Interviewer: The target is a globin domain-containing protein from Alphaproteobacteria: MSDEVDLIAWSLAEVAERHGDPTEAVYRRLFSQSPEMAELFINDKTGAARGEMLSVVFETLLDFAGSSSYGGNMVRAEIVNHENLGVPPRVFATFFGTVMETVRELLGEAWTPKVQAAWDHMLANLDALIMREPAA

The starting binder is an antibody Fv: VH: EVQLVQSGAEVKKPGESLKISCKGSGYTFTQHNIGWVRQMPGKGLEWMGIINLITSRARYSPSFQGQVTISADKSITTAYLQWSSLKASDTAMYYCARTGNLFTRDFHYWGQGTLVTVSS VL: DIVMTQTPLSSPVTLGQPASISCRSSQSLVPTFGDNILSWLQQRPGQPPRLLIYKASNRASGVPDRFSGSGAGTDFTLKISRVEAEDVGVYYCMQSVRVPSTFGGGTKVEIK

Computed backbone of the complex, before any changes:
């Protein structure tokens, strides 16, 4: 069991404790950085699709950071799904960075150098997976 | 499939202690919160509290603060509800429930219930 | 604490006809970020509660489309477009925007 996986899981749990569901904050940051991404959700009037996508991202991050190989299969499946919708893998990958930035902002002073390092290592491994492995 | 399996019915006397359990399976235990809900005979639902399974922090309704303890053992994917001294008014059905994800408090899956009867 | 008030207390309905259940909260159920955090639960006789609707209008997995939720802020409605025999039970609204979460008093739906 990695201390890094525990720190990532802790940071997500702490956001939930302090702020509840971060979905709105994540998508607000995403659309501020990439306004063209908002068009993908123009028909999501209830926010259901955005909520479902973020839930998959959370499950993927926690599984990938943990001891399970399940997260790698989930990441590869989501690459294929997004390419089929016209979203290149590199665009899909920026979403994970937006999640980290949102969690960091929401945690403020609770975000430590150790937490940052754990997220950096996890995201570097995810980026390597997305850019190197073809869709299955 | 997601399952929450609760411990069996209990018959106790006033003043006795009790710890009932809720075992989760079919999902990653620490990616969701577990709450406890009381339903007194013939009555509605009452929110008792919720535990974050990563931090082990519990939050309680004021009505139950100091009256019960909510805890968990992650190694066996089990949450607990515990009384140090039962009262006859604790006679009720107790449900555990799991949230939809780590960030929410709405209950997406429910245990089958544990009937607790406290009588002299 | 946020008080949740349900009406009616009892809703006898002819089979195949619609039912409508109202839930009013003492405070807004909109969190700082996001959507109304209101759930609708169904409890059939002798069974545990079951989630029908979350975030005011999203149907949970496996819930038939005859169930719909609407509303915002402090006023919410659950509708059953065509009541079936298996819909008999007690329905609760629940807010999860503030600790402690709170339930409405329940609405009993029964076939007349």
């Amino acid at each position: 069991m990695s201390d890094e996986v525990d720190l990532i899981a802790w940071s997500l749990a702490e956001v939930a404790e302090r702020h509840g569901d971060p979905t709105e904050a994540v998508y607000r940051r995403l659309f501020s950085q990439s306004p063209e991404m908002a068009e993908l959700f123009i028909n999501d009037k209830t926010g259901a699709a955005r909520g479902e996508m973020l839930s998959v991202v959370f499950e993927t991050l926690l599984d990938f950071a943990g001891s399970s190989s399940y997260g790698g299969n989930m990441v590869r499946a989501e690459i294929v799904n997004h390419e089929n919708l016209g979203v290149p893998p590199r665009v899909f990958a920026t979403f994970f960075g937006t999640v980290m930035e949102t969690v960091r902002e929401l945690l403020g002073e609770a975000w430590t150098p150790k937490v940052q390092a754990a997220w950096d290592h996890m995201l570097a491994n995810l980026d390597a997976l997305i850019m190197r492995e073809p869709a299955a | 499939e997601v399952q929450l399996v609760q411990s069996g019915a209990e018959v106790k006397k006033p003043g006795e202690s009790l710890k009932i359990s809720c075992k989760g399976s079919g999902y990653t235990f620490t990616q969701h919160n577990i709450g406890w809900v009381r339903q007194m005979p013939g009555k509605g639902l009452e929110w008792m509290g919720i535990i974050n399974l990563i931090t082990s922090r519990a939050r309680y309704s004021p009505s139950f603060q100091g009256q019960v303890t909510i805890s968990a053992d992650k190694s066996i994917t089990t949450a607990y509800l515990q009384w140090s001294s039962l009262k006859a008014s604790d006679t009720a059905m107790y449900y555990c429930a799991r949230t939809g994800n780590l960030f929410t408090r709405d209950f997406h899956y429910w245990g089958q219930g544990t009937l607790v009867t406290v009588s002299s | 604490d946020i008080v949740m008030t349900q009406t009616p207390l009892s809703s006898p309905v002819t089979l195949g006809q619609p039912a409508s259940i109202s839930c009013r909260s003492s405070q807004s159920l909109v969190p700082t970020f996001g959507d109304n955090i209101l759930s609708w639960l169904q409890q059939r006789p002798g069974q545990p509660p079951r989630l029908l609707i979350y975030k005011a209008s999203n149907r949970a997995s496996g819930v038939p489309d005859r169930f719909s939720g609407s509303g915002a802020g402090t006023d919410f409605t659950l509708k059953i477009s065509r009541v079936e025999a298996e819909d008999v039970g007690v329905y609760y609204c629940m807010q999860s925007v503030r600790v402690p979460s709170t339930f409405g008093g329940g609405t009993k739906v029964e076939i007349k």

Where do they meet?

Designer: Mostly along a target helix and the loop after it. H: and L: mark the antibody's heavy and light chains, unprefixed residues are the target's, and numbering is sequential along each chain. All structures and binding effects here come from computation, with none measured in a laboratory.

In CDR-H3, H:Phe103 rests against Leu12, Val15, Ala16, Asp21, Pro22 and Phe58, while H:Leu102 meets Leu12. In CDR-H2, H:Ile54 covers Ala9 and Ala13, and H:Arg57 and H:Arg59 form salt bridges with Glu14 and Glu17, respectively. In CDR-L1, L:Phe33 lies against Glu24 and Arg28.

Interviewer: The first trial is H:L102I + L:F33R. What happens?

Designer: The pair is predicted to be tolerated, without a gain, so the start remains the working design. Isoleucine keeps the Leu12 contact. L:Arg33 only grazes Glu24 and leaves Arg28, and H:Thr104 loses its contact with Asp21, apparently at little net cost.

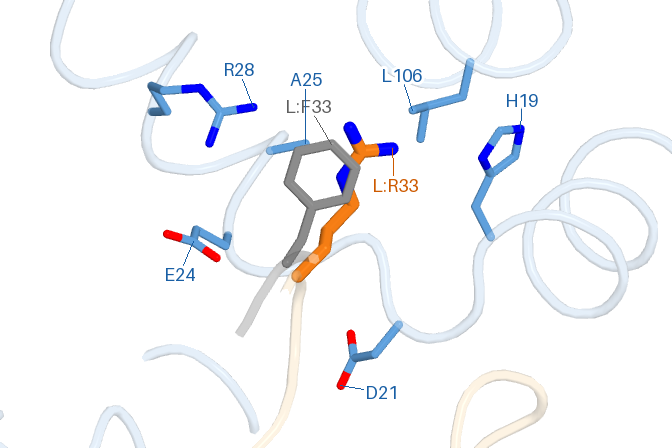
L:F33R near target Glu24 and Arg28, with the old side chain gray, the new one orange and target residues blue. Each close-up shows one of several predicted models, with close polar atoms joined by dashes; some don't hold up in repeat predictions, and the text doesn't count them.

Interviewer: And H:R57A + H:L102W?

Designer: That is a large predicted loss. The variant cannot be placed reliably, so its contacts are unknown. Alanine cannot form the Glu14 salt bridge, and tryptophan may be too bulky beside Leu12. Either could be responsible.

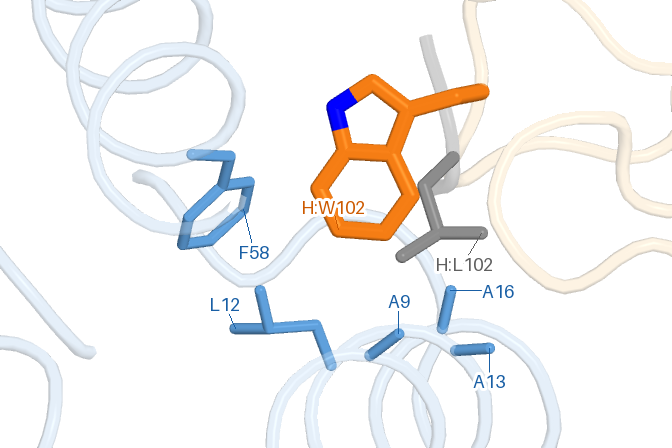
H:L102W with target Leu12, Ala16 and Phe58.

Interviewer: What about H:N52S + H:R59S?

Designer: It is predicted to bind much more weakly, with no dependable binding geometry. H:Asn52, in CDR-H2, only brushes Ala13 and Glu17, whereas H:Arg59 pairs with Glu17. Losing that charge pair is a plausible cause, though the mutations are not separated.

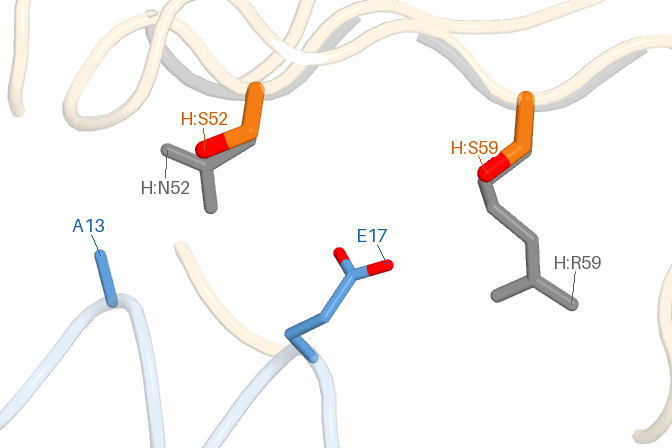
H:N52S + H:R59S laid onto the working design's pose, near target Ala13 and Glu17.

Interviewer: How does H:I54L + H:L102I fare?

Designer: It underperforms in silico, and its placement is uncertain. Both mutations keep the hydrophobic character but move a side-chain branch. Since H:L102I is tolerated in the first trial, suspicion falls on the fit of H:Leu54 over Ala9 and Ala13, or on the combination.

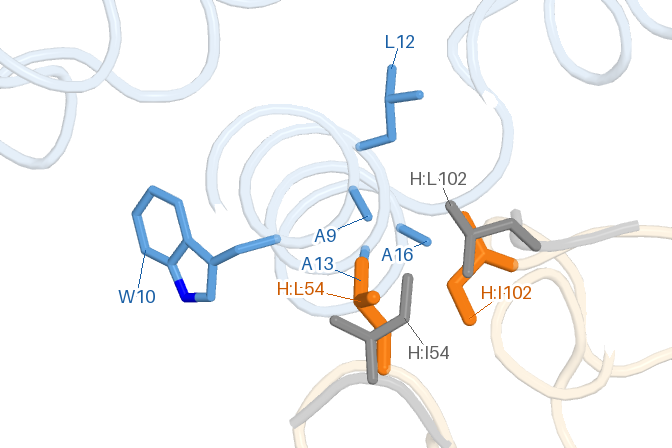
H:I54L + H:L102I laid onto the working design's pose, near target Ala9, Leu12 and Ala13.

Interviewer: What does H:N52M + L:G34D do?

Designer: Predicted binding is about unchanged. Methionine makes fuller contact with Ala13 than asparagine does, while L:Asp34 gives up glycine's faint touch on Glu24. L:Phe33 trades Arg28 for His19, Gly20 and Asp21. The new contacts bring no net advantage, and neither mutation is kept.

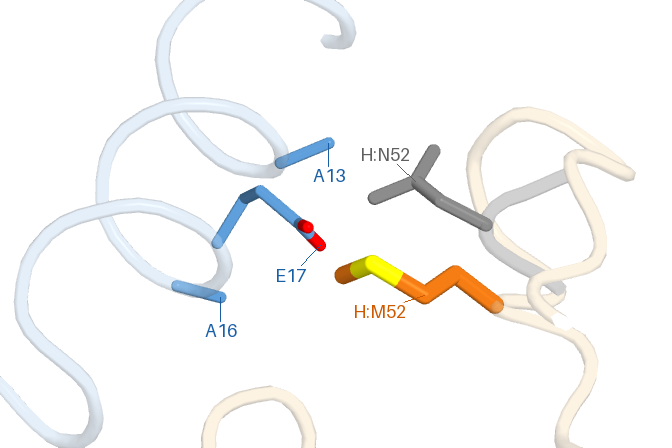
H:N52M with target Ala13, Ala16 and Glu17.

Interviewer: And H:R57K + H:L102I?

Designer: This is predicted to be tolerated, leaving the working design as it is. Isoleucine again meets Leu12. Lysine keeps the positive charge but scarcely reaches Glu14, which suggests that a close salt bridge there is dispensable.

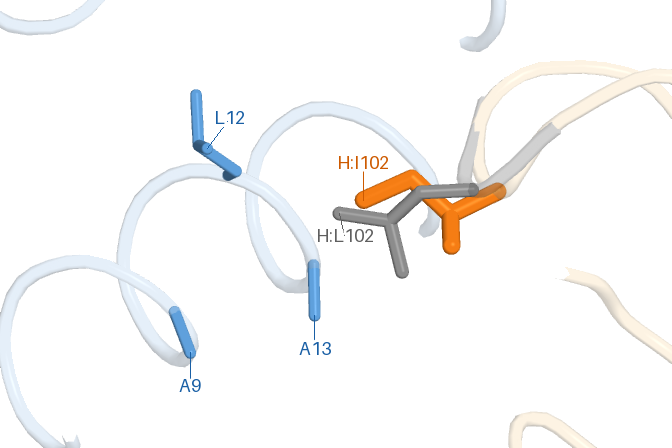
H:L102I with target Ala9, Leu12 and Ala13.

Interviewer: What comes of H:F103Y + L:G34R?

Designer: It is predicted to weaken binding sharply, and no reliable arrangement emerges. Tyrosine adds a hydroxyl to a ring in largely nonpolar surroundings, including Leu12, Val15 and Phe58. Arginine replaces a flexible glycine near Glu24. Either might disturb the fit.

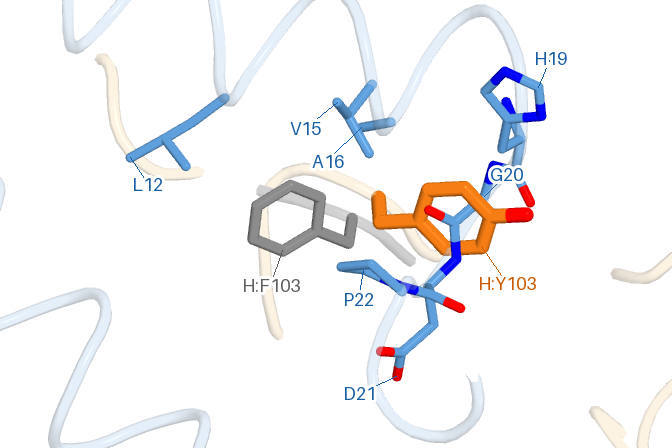
H:F103Y laid onto the working design's pose, near target Leu12, Val15 and Pro22.

Interviewer: How about H:I54L + H:F103I?

Designer: The variant underperforms badly in silico, and its contacts cannot be trusted. Isoleucine is hydrophobic, but probably cannot span from Leu12 to Pro22 as the flat ring does. The mutation over Ala9 and Ala13 may add to the cost.

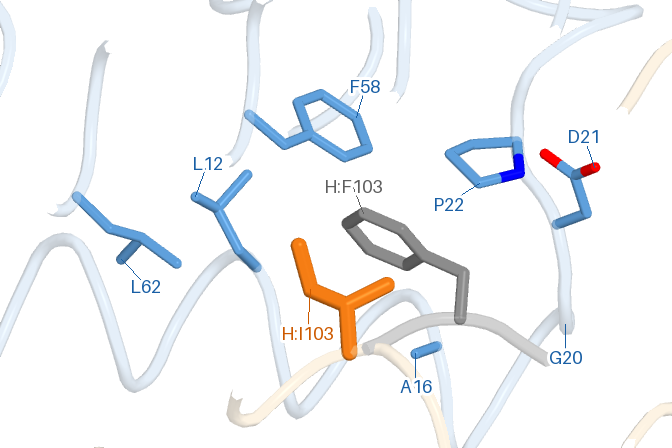
H:F103I with target Leu12, Pro22 and Phe58.

Interviewer: And H:T55F + L:G34N?

Designer: A large predicted loss, with no settled placement. H:Thr55, in CDR-H2, only skims Ala13, as L:Gly34 does Glu24, so the old contacts explain little. A large ring might crowd the helix.

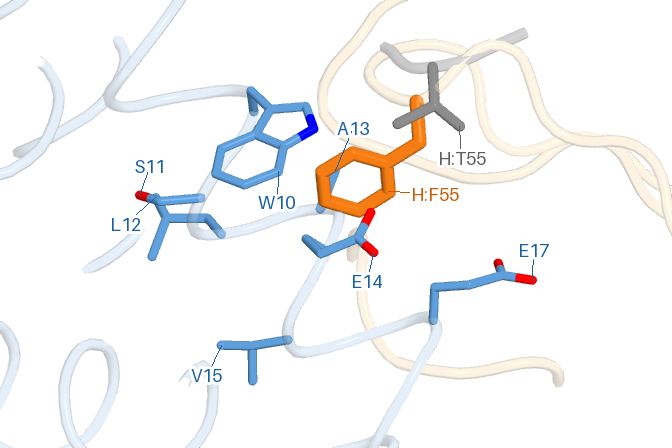
H:T55F laid onto the working design's pose, near target Trp10, Ala13 and Glu14.

Interviewer: What happens with H:T28Y + H:F103V?

Designer: It is predicted to be very damaging, and the binding geometry is unresolved. H:Thr28, in CDR-H1, has no consistent target contact to lose. Shrinking the well-surrounded H:Phe103 to valine seems the likelier cause, although the added tyrosine could also interfere.

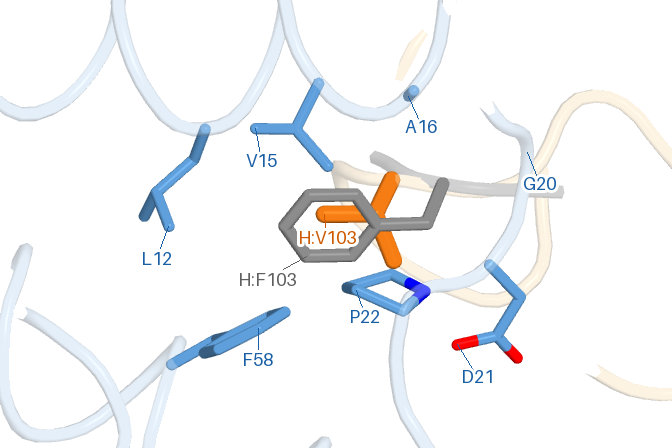
H:F103V with target Leu12, Val15, Pro22 and Phe58.

Interviewer: What about H:R57Y + L:F33E?

Designer: This variant is predicted to bind far more weakly, again without a trustworthy pose. It removes a positive charge beside Glu14 and puts a negative one where the ring meets Glu24. Both plausibly suit this acidic surface poorly.

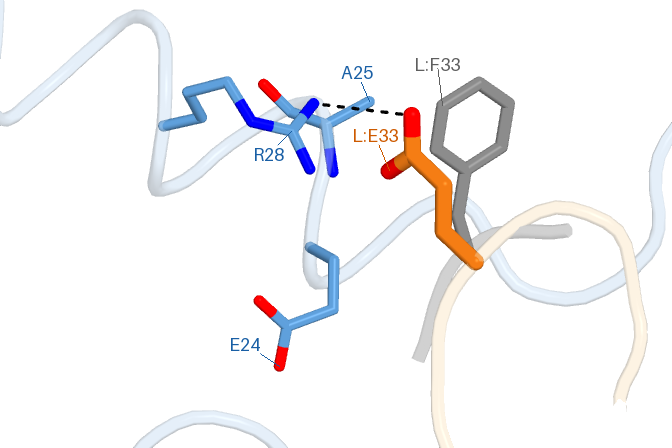
L:F33E with target Glu24, Ala25 and Arg28.

Interviewer: And H:Q31L + H:I54L?

Designer: The pair is predicted to weaken binding, so the start is still the working design. H:Gln31, in CDR-H1, lies against Leu62, where leucine would seem a reasonable partner. H:I54L again accompanies a loss, but the new contacts are too uncertain to assign blame.

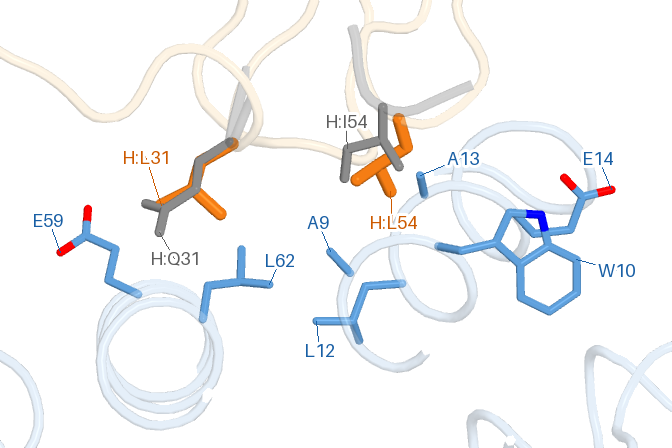
H:Q31L + H:I54L laid onto the working design's pose, near target Ala9, Ala13 and Leu62.

Interviewer: How does H:N52Q + L:P31D fare?

Designer: It is predicted to bind much more tightly and becomes the working design. Glutamine, one carbon longer than asparagine, settles against Ala13. L:Asp31 lightly touches His19 and Gly20, where proline has no stable contact. L:Thr32 and L:Phe33 now meet His19, the latter leaving Arg28, and H:Ile54 gains Leu62. Replacing proline may let CDR-L1 reseat, but the credit belongs to the pair.

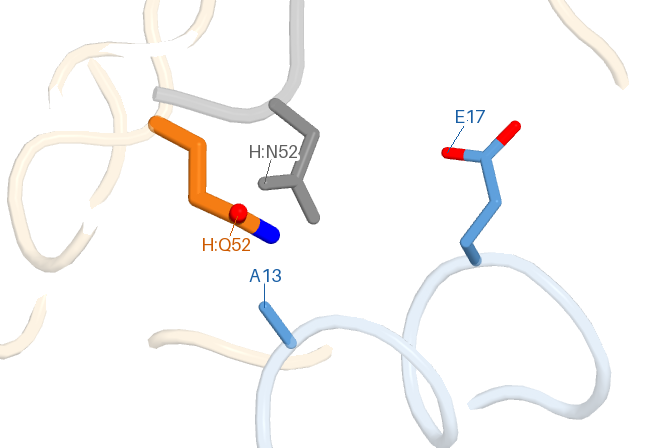
H:N52Q with target Ala13 and Glu17.

Interviewer: From there, what does H:Q31A + H:T55V do?

Designer: It outperforms the working design in silico, and both mutations are carried forward. Valine replaces threonine's hydroxyl with a methyl and covers Ala13 as well as Ala9, a sensible match for that nonpolar patch. H:Ala31 gives up glutamine's packing against Glu59 and Leu62, only grazing Glu59, and H:Gln52 loses its packing against Ala13. Valine may drive the gain, but its effect is not isolated.

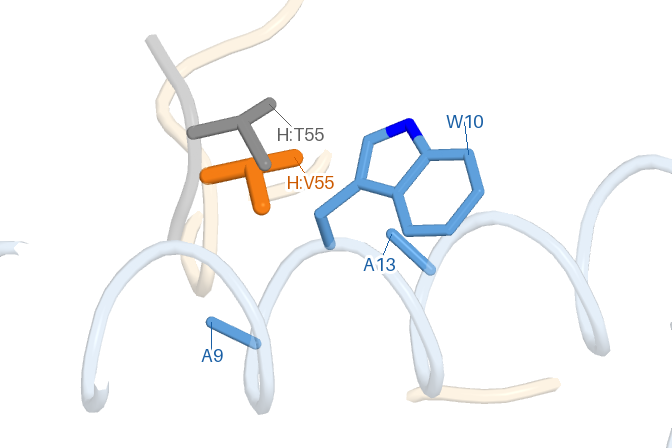
H:T55V with target Ala9, Trp10 and Ala13.

Interviewer: And H:I54L + H:R57K?

Designer: Predicted binding stays about level, so neither is kept. Leucine holds Ala9 and Leu62 while exchanging Ala13 for Leu12, and lysine lets go of Glu14. H:I54L can therefore be accommodated, and its effect may depend on the surrounding sequence.

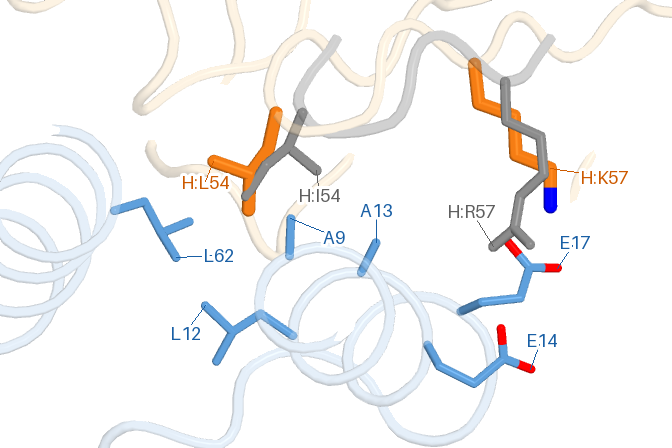
H:I54L + H:R57K with target Ala9, Leu12, Glu14 and Leu62.

Interviewer: What comes of H:V55T + H:L102E?

Designer: A large predicted loss. Threonine only brushes Ala9 and Ala13, and the H:Arg57 salt bridge disappears, though H:Gln52 regains its packing against Ala13. Glutamate keeps the Phe58 contact that H:Leu102 now makes and adds a hydrogen bond to Ser55. That bond may not repay the cost of putting a charge against a hydrophobic surface.

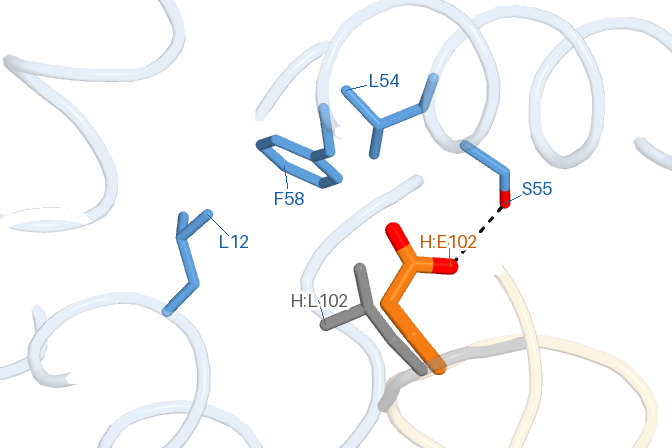
H:L102E with target Leu12, Ser55 and Phe58.

Interviewer: How about H:F103Y + L:F33S?

Designer: It is predicted to bind more weakly. Tyrosine retains the ring's contacts and hydrogen-bonds to the Leu12 backbone. But L:Phe33 by now lies against His19, Gly20, Asp21, Pro22, Ala25 and Leu106, whereas serine merely skims Asp21 and Glu24. CDR-H1 gains contacts with Glu59 and Leu62, while H:Val55 loses Ala9, H:Arg57 its salt bridge and H:Asn101 its hydrogen bond to Asp21. The missing light-chain ring probably matters, though tyrosine may contribute.

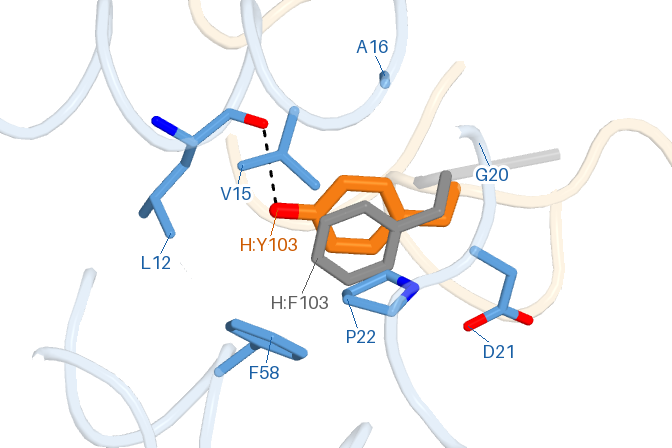
H:F103Y with target Leu12, Val15, Asp21 and Phe58.

Interviewer: Which design is best overall?

Designer: The one carrying H:Q31A + H:N52Q + H:T55V + L:P31D, which is predicted to bind much more tightly than the start, with moderate confidence in its modelled interface. Its sequence is: VH: EVQLVQSGAEVKKPGESLKISCKGSGYTFTAHNIGWVRQMPGKGLEWMGIIQLIVSRARYSPSFQGQVTISADKSITTAYLQWSSLKASDTAMYYCARTGNLFTRDFHYWGQGTLVTVSS VL: DIVMTQTPLSSPVTLGQPASISCRSSQSLVDTFGDNILSWLQQRPGQPPRLLIYKASNRASGVPDRFSGSGAGTDFTLKISRVEAEDVGVYYCMQSVRVPSTFGGGTKVEIK

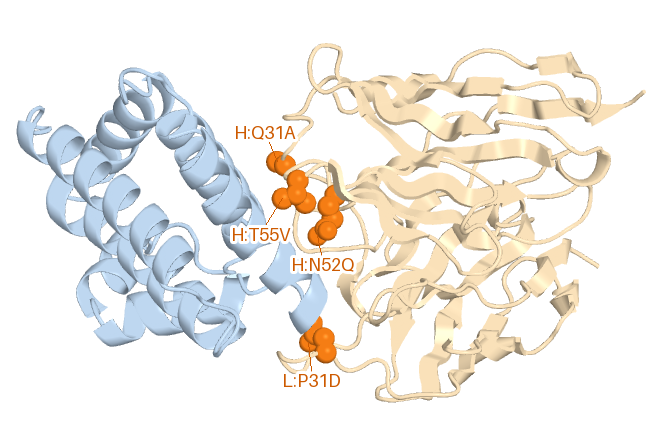
The final complex, with the target pale blue, the binder pale orange and side chains that differ from the start as orange spheres.

Interviewer: What does this target want from a binder?

Designer: The predictions favor phenylalanine at H:103, between the helix, the loop and Phe58, beside leucine or isoleucine at H:102. They favor compact hydrophobic side chains over Ala9 and Ala13, as in H:Ile54 and H:Val55. They also favor H:Gln52, which hydrogen-bonds to the Ala13 backbone in the best design, together with L:Asp31, and with L:Phe33 spread across the target loop. Positive charges at H:57 and H:59 suit Glu14 and Glu17, and lysine is tolerated at H:57.

They disfavor replacing H:Phe103, putting tryptophan or glutamate at H:102, placing a large ring at H:55, removing those positive charges, or using glutamate or serine at L:33. Because every trial pairs two mutations, each single-position preference remains an inference.